# A minibinder against a PTS EIIA domain, one variant at a time

Our starting design was a helical minibinder of 90 residues that lay with its second and third helices against the target, a PTS EIIA type-2 domain-containing protein from Eubacteriales. Every structure and every effect on binding described here was predicted by computer, not measured.

The target sequence: MDTLIKREKIFDNIIVPSGTKKEAIKIISRLCATHRLLDESTLEEAFWKREEWDPTGCGDGIAIPHALVRKTNKVQLAVIRFRYPIEWDAFDGKPVSVAFAIIAPEETGQEKYLSFLARLARKLVDEEFIESFRKCRNEEEMYEYLLSVF

The starting binder: PPRWRRALARTRAFIEANGLDDYIGFFDAFARLLERARTPETFGRLYRVAINVYRVYLYRAVTPKSRAFAEAVARMIDALKLARAYKESQ

Predicted complex (target, then binder):
Amino acid sequence: MDTLIKREKIFDNIIVPSGTKKEAIKIISRLCATHRLLDESTLEEAFWKREEWDPTGCGDGIAIPHALVRKTNKVQLAVIRFRYPIEWDAFDGKPVSVAFAIIAPEETGQEKYLSFLARLARKLVDEEFIESFRKCRNEEEMYEYLLSVF
Amino acid sequence: PPRWRRALARTRAFIEANGLDDYIGFFDAFARLLERARTPETFGRLYRVAINVYRVYLYRAVTPKSRAFAEAVARMIDALKLARAYKESQ
């Protein structure tokens, strides 16, 4: 039951009114927050701290924002598909339509985080993965596809 | 063979020698796309995925395995730069 891909962490048709990365990160943080260990402001700060180092836009409408936090010992993935594209990565000029948001332990669990990141990176350079994911019509199809390939 | 292919071959050997078998799938997918890469967009995507992975480990690589993985990704980025220079000169 404890799989990498969780149905409740897959979100479609998410609206970011301003279309900005700053607001997108705030909304992603809200979607990922729990009321006990990982509150919205802690996540937002962690996501932004990573984003400031180097934009996480990977091209082809995809971003992989990361939040490294102290209060978890598990790697978590949230997948957010935006209703309208987000200004995220100026290098390739393309806005972002999908965020693969990673929440990971800051100090411990590095091996699990490494393995997960490598699996995600493998998919992000796979043209078949990108094409198939884009064909998903809703959250259920996104969940089923991701579960089948991860 | 061109320098970038030699660099990829050495990187694959480094991955195997350091017990990074869990990561070989990422390397192989990267290498396959790099073989076909012809546009700035494709080179950019390869670079941005690799650099995002590398930057995570630059500051958080606290085990020998995680350091070896960071080194492997750095070598992949170097191979990418060599491949781009070679292909753009053709």

Helix 3 of the binder supplied most of the interface. Its Leu46, Val49, Val53, Val56 and Tyr57 lined up along a largely hydrophobic stretch of the target, from Tyr113 to Val125, while its Arg45 and Arg48 reached into neighbouring loops. Helix 2 ran alongside, with Phe26 against the target's Ala121 and Arg122, and Arg36 paired with the target's Glu127.

Each variant was built on the best design so far and compared with it. I'll call that design the reference, and it changed only when a variant ranked better.

## Helix 2 and the charged contacts of helix 3

Let's begin with Tyr23Arg. The binder's tyrosine, in helix 2, rested against the target's Leu114, Ser115 and Ala118. This variant ranked worse than the start. It could not be placed reliably on the target, so I have no new contacts to describe, but a charge may have been unwelcome beside that mostly nonpolar patch.

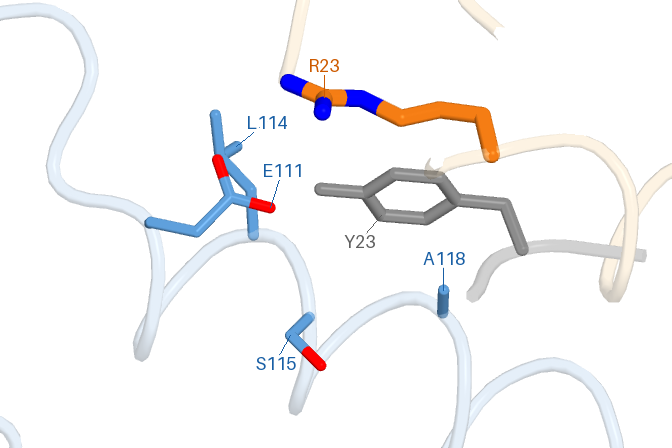
Tyr23Arg, with the old side chain in gray, the new one in orange, and target residues Glu111, Leu114, Ser115 and Ala118 in blue. Here and below, any dashes link polar atoms that lie close in one sampled model; the text counts only contacts that most of the models share.

Gly25Gln added a side chain where the binder had only grazed the target's Arg122. The result was expected to be a weaker binder. Its bound arrangement was uncertain, and so faint an original contact did little to explain the loss.

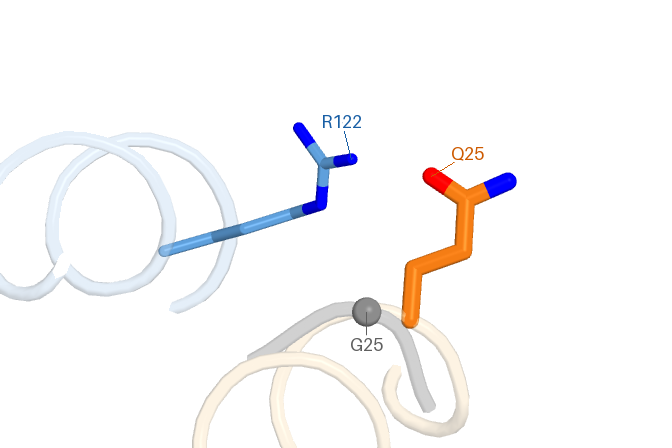
Gly25Gln beside the target's Arg122.

Over in helix 3, Arg45Ala replaced an arginine that leaned on the target's Asp60 and formed a salt bridge with it. The substitution was predicted to destabilize the complex severely. No dependable structure emerged, though a reasonable inference is that it left that carboxylate without a positive partner.

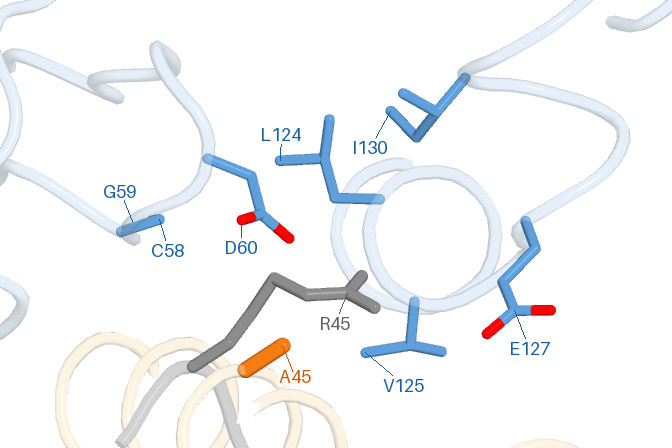
Arg45Ala near target residues Asp60, Val125 and Glu127.

Ala29Pro, Ile51Val and Arg55Glu came together. The binder's Ala29 brushed the target's Arg122 and Val125, its Ile51 just reached the target's Asp54, and its Arg55 lay against both that aspartate and the target's Trp53. The combination ranked worse, with no trustworthy placement. Proline could have disturbed helix 2, or glutamate could have been repelled by the aspartate; we cannot separate the effects.

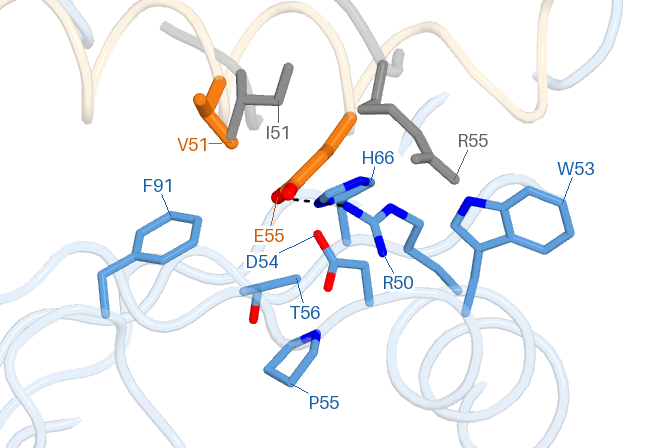
Arg55Glu and Ile51Val near the target's Arg50, Trp53, Asp54 and Phe91.

Tyr23Leu again replaced the tyrosine that covered the target's Leu114, Ser115 and Ala118. This variant was expected to be a much stronger binder, and it became the reference. Curiously, the leucine made only glancing contact with the target's Ala118. Elsewhere, binder Asp22 settled onto target Ser115 and binder Val49 onto target Leu124, while the binder's Leu33 and Arg36 lost their contacts. Perhaps a smaller, uncharged side chain let the helices seat more comfortably.

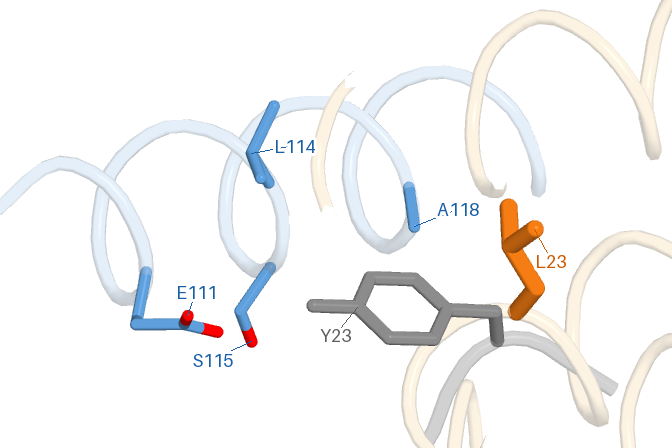
Tyr23Leu facing target residues Leu114, Ser115 and Ala118.

With Leu23 in place, Ala29Glu changed the alanine that skimmed the target's Arg122 and Val125. The ranking hardly moved, and the substitution was not kept. The glutamate lay against target Arg122, and binder Leu33 regained target Val125, but the new charge also sat near the target's Asp126. Better packing and repulsion may have cancelled out.

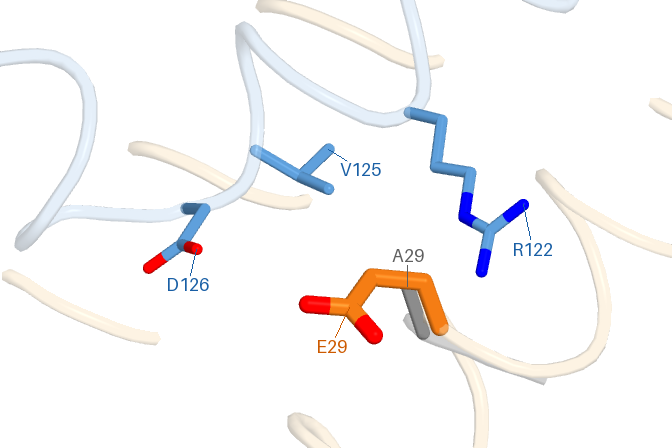
Ala29Glu with the target's Arg122, Val125 and Asp126.

## Around the target's Glu111 and Leu114

Leu58Val altered a helix 3 residue that had no lasting contact with the target. It was predicted to destabilize the complex. Valine made no lasting contact either, but binder Val49 lost touch with target Leu124. Valine branches close to the backbone and suits helices less well than leucine, so the cost may have arisen within the binder itself.

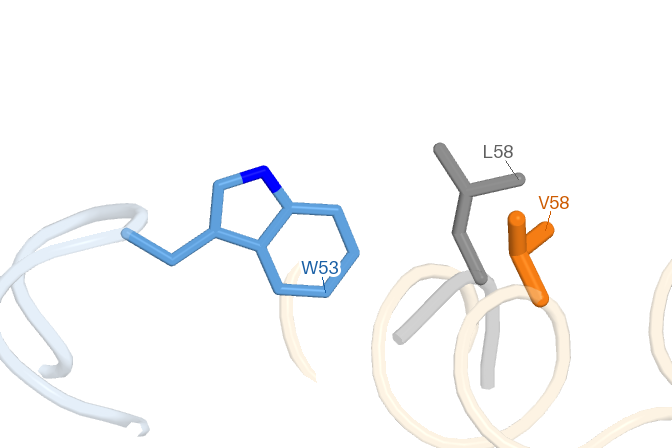
Leu58Val, shown with the target's Trp53.

Now consider Asp22Leu with Lys65Glu. The aspartate was hydrogen-bonded to the target's Ser115, and the lysine, in helix 4, formed a salt bridge with the target's Glu111. This pair ranked far worse than the reference. Leucine still touched the serine but could not hydrogen-bond to it, and the new glutamate held no steady contact. Two polar interactions disappeared at once, and either could have mattered.

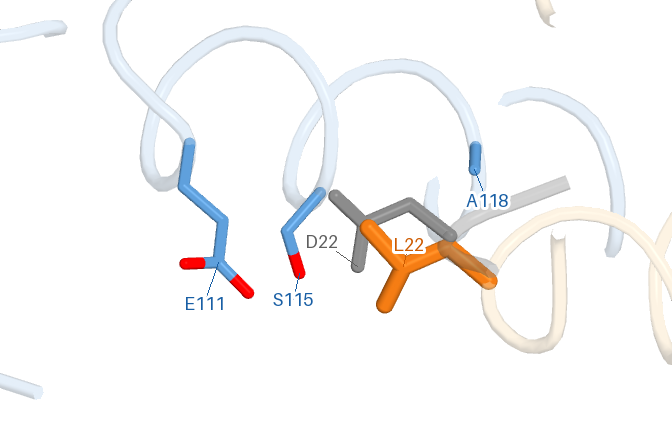
Asp22Leu near target residues Glu111, Ser115 and Ala118.

Also in helix 4, Phe69Leu exchanged a ring that sat on the target's Leu114 for a smaller hydrophobic group. The prediction was for a weaker binder. The leucine still met the same target residue, and binder Leu33 picked up target Val125, so the contacts alone did not explain the result. Possibly leucine filled the space less completely.

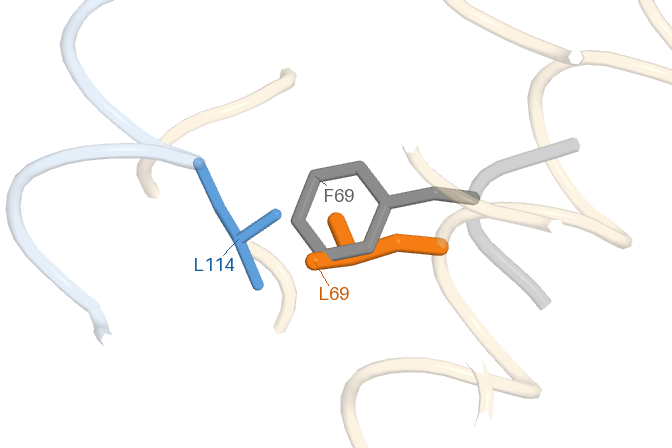
Phe69Leu beside the target's Leu114.

At the end of helix 3 came Arg60His. The arginine lay across the target's Leu68 and Tyr113, hydrogen-bonded to the backbone of target Glu106, and used its own backbone to bond with target Gln110. The substitution was predicted to stabilize the complex and was carried forward. Histidine kept both packing partners and formed a hydrogen bond with the target's His66, while binder Leu33 recovered target Val125. A compact ring probably fitted here with less flexibility to give up than arginine.

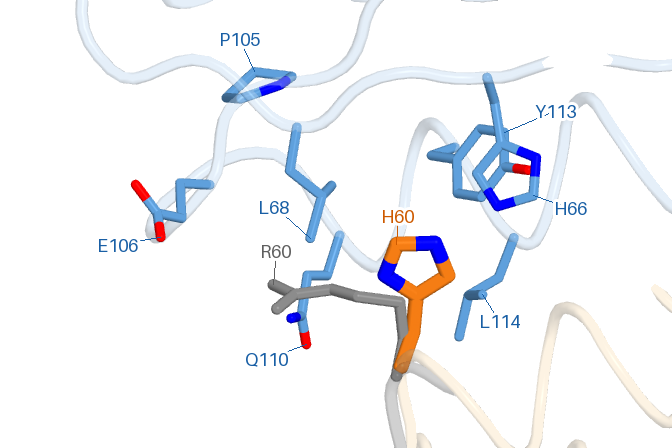
Arg60His among the target's His66, Leu68, Glu106, Gln110 and Tyr113.

The reference, now carrying Leu23 and His60, received Tyr57Phe, Lys65Arg and Ser66Thr. The tyrosine touched the target's Leu114 and Leu117 and hydrogen-bonded to the backbone of the former. The lysine paired with target Glu111, and the serine lightly contacted target Gln110 and Leu114. Together, the substitutions ranked worse. Arginine preserved the salt bridge, threonine met target Leu114, and phenylalanine extended to target Ala118, but the backbone hydrogen bond was gone and binder Val53 left target Leu117. I suspect the missing hydroxyl, although this variant did not isolate it.

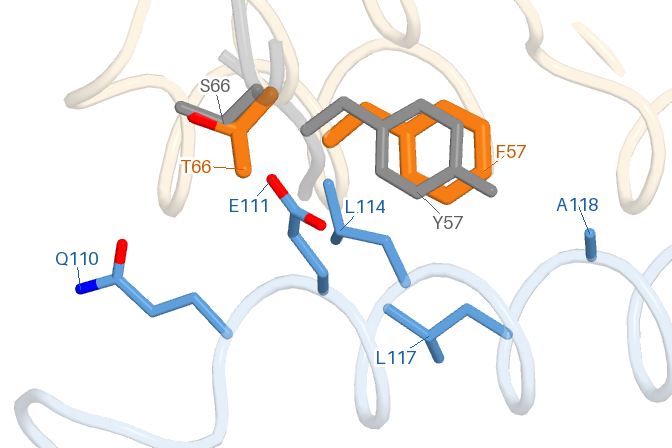
Tyr57Phe and Ser66Thr with target residues Gln110, Leu114, Leu117 and Ala118.

## The target's Asp60 loop and helical face

Arg45Phe and Tyr47Phe take us to the other end of helix 3. In this reference, the arginine bridged the target's Asp60 and Glu127 and touched its Val125, while the tyrosine rested on its Phe91. The variant was expected to bind more weakly. Binder Phe45 contacted the target's Asp60, Leu124 and Val125, and binder Phe47 stayed on the same target ring. Added hydrophobic contact apparently did not repay the lost salt bridges, though the two substitutions were not tested apart.

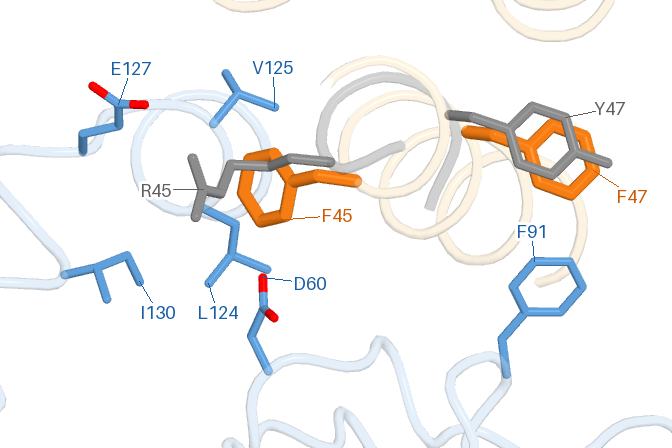
Arg45Phe and Tyr47Phe near the target's Asp60, Phe91, Val125 and Glu127.

Tyr57Trp enlarged the binder residue that bonded to the backbone of target Leu114 and also touched target Leu117. A large destabilization of the complex was predicted. Tryptophan reached both leucines and the target's Ala118, but the hydrogen bond vanished. Nearby packing shifted too: binder Val53 moved from target Leu117 to target Ala121, which binder Val49 lost. The bulkier ring seems to have disturbed its neighbours as well as sacrificing the bond.

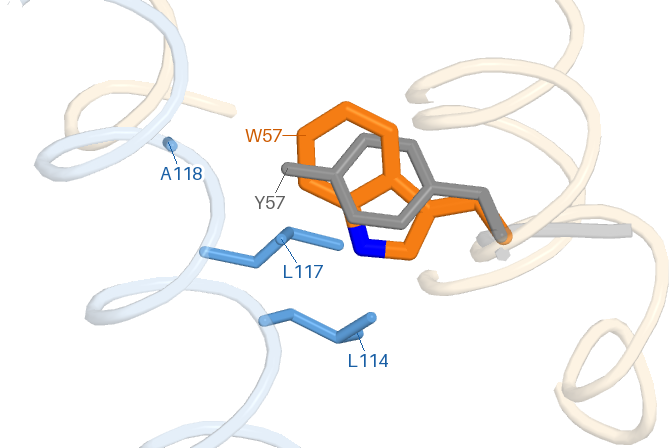
Tyr57Trp with target residues Leu114, Leu117 and Ala118.

Arg45Ala then came up again, this time removing an arginine that paired with both Asp60 and Glu127 of the target. It ranked far worse. Alanine made no persistent contact, and although binder Phe26 gained target Val125, nothing replaced the salt bridges. The likely cost was an acidic patch left without a compensating charge.

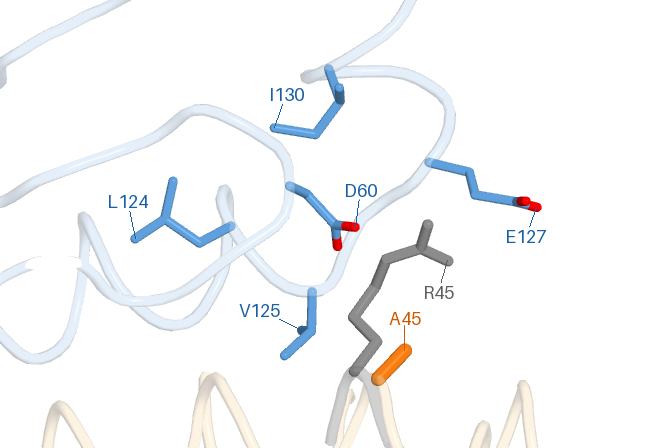
Arg45Ala with the target's Asp60, Leu124, Val125 and Glu127.

What about Phe69Ile, another replacement for the ring on the target's Leu114? This variant was expected to be a much weaker binder. Isoleucine scarcely reached that leucine, binder Arg45 lost its bridge to target Glu127, and binder Val49 came off target Ala121. Taken with Phe69Leu, this suggested that the position needed reach, and that branching near the backbone suited it poorly.

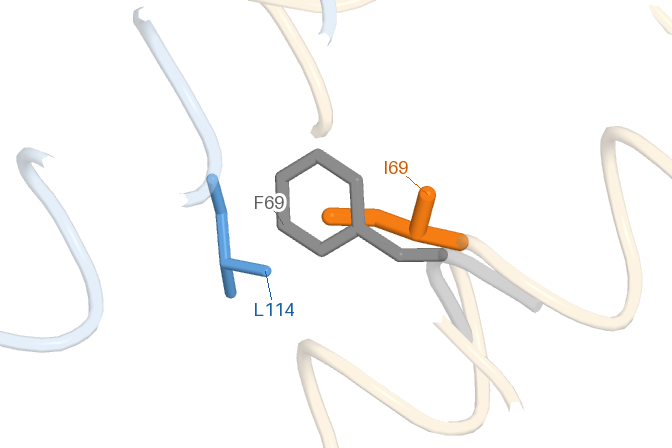
Phe69Ile beside the target's Leu114.

Asp22Trp and Gly25Tyr put two aromatic residues on helix 2, where the aspartate had hydrogen-bonded to target Ser115 and the glycine had brushed target Arg122. The pair was predicted to destabilize the complex greatly. Tryptophan lay over the target's Ser115 and Arg119 without the hydrogen bond, and tyrosine gained no real contact. Both variants that replaced binder Asp22 thus fared badly, which pointed to that bond, though each carried a second substitution.

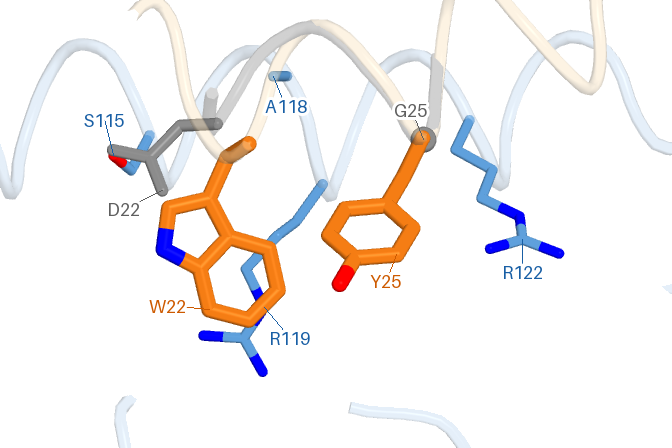
Asp22Trp and Gly25Tyr near target residues Ser115, Arg119 and Arg122.

Arg48Gly arrived with Phe69Arg. The binder's Arg48 touched the target's Cys58, Phe91 and Asp92 and formed a salt bridge with its Asp60, while the phenylalanine sat on target Leu114. This variant ranked better and became the reference. Glycine kept only faint contacts, but binder Arg69 retained the packing against that leucine and added a salt bridge to target Glu111. Binder Arg36 also paired with target Glu127 again, although some helix 3 packing was lost. Arginine's long chain and charged tip plausibly suited adjacent hydrophobic and acidic residues, but neither substitution can take the credit alone.

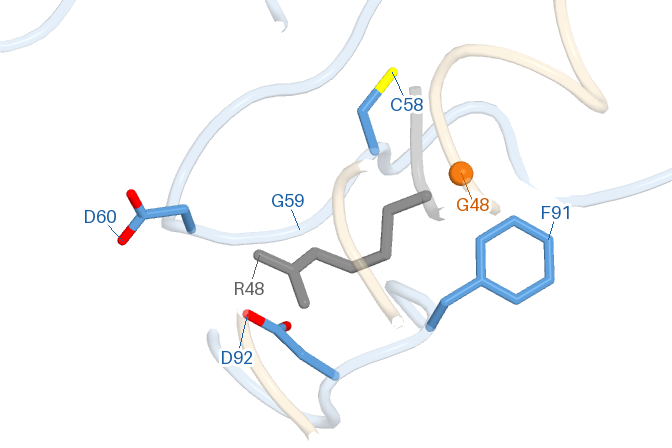
Arg48Gly near the target's Cys58, Asp60, Phe91 and Asp92.

On that reference came Leu33Arg, Arg45Ala and Tyr47Phe. The leucine touched the target's Val125 and Glu127, the arginine paired with its Asp60, and the tyrosine lay on its Phe91. The result was expected to be a stronger binder, and all three substitutions were kept. Binder Arg33 now formed salt bridges with both target acids, Asp60 and Glu127. The alanine tucked against target Gly59, and the phenylalanine stayed on target Phe91. Remember that Arg45Ala alone had twice ranked far worse. Here the positive charge seems to have been supplied from helix 2 instead, although the individual contributions remained unresolved.

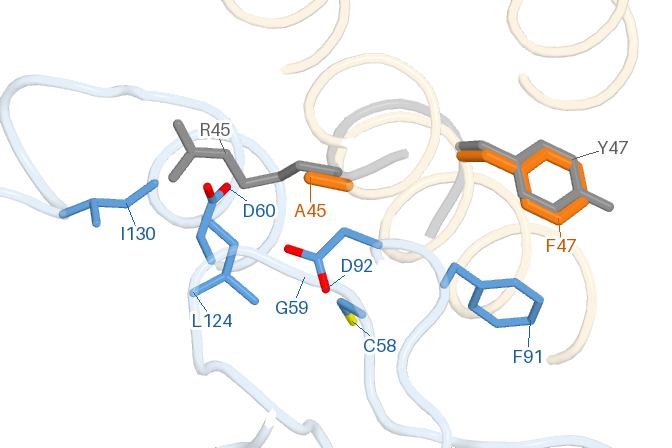
Arg45Ala and Tyr47Phe with target residues Gly59, Asp60 and Phe91.

## The interface as a whole

That variant was the best overall, and it ranked far better than the start. It carried Tyr23Leu, Leu33Arg, Arg45Ala, Tyr47Phe, Arg48Gly, Arg60His and Phe69Arg, and its interface was predicted with confidence.

Its sequence: PPRWRRALARTRAFIEANGLDDLIGFFDAFARRLERARTPETFGALFGVAINVYRVYLYHAVTPKSRARAEAVARMIDALKLARAYKESQ

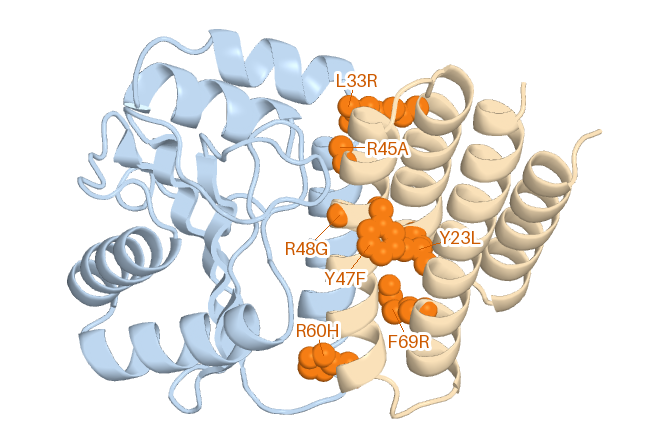
The whole final complex, with the target in pale blue, the binder in pale orange, and side chains that differ from the start as orange spheres.

So what did this target want from a binder? The predictions favored a hydrophobic centre, with the binder's Phe26, Leu46, Val49, Val53 and Val56 covering the target from Tyr113 to Val125. Those positions were never varied, so the case for them rested on modelled contacts. Beside them, binder position 57 did best as tyrosine, which offered both a ring and a hydrogen bond to the target's backbone. At binder position 23, leucine was preferred to tyrosine or arginine despite making little contact.

Around that centre, the predictions favored positive charge facing the target's acids. Target Asp60 and Glu127 were served by arginine at binder position 45 or, in the best design, at 33 with support from 36. Target Glu111 was met by the binder's Lys65 and Arg69, the latter long enough to cover target Leu114 as well. Aspartate at binder position 22 kept a hydrogen bond to target Ser115. Histidine was preferred at binder position 60, though its partners shifted: in the best design it touched the target's Thr108 and Leu114 and bonded to the backbone of its Gly109.

The predictions argued against trading hydrogen bonds or salt bridges for hydrophobic bulk, enlarging the binder's Gly25, or placing short, branched side chains at binder positions 58 and 69. They also disfavored removing the arginine at binder position 45, except where another arginine took over its acidic partners.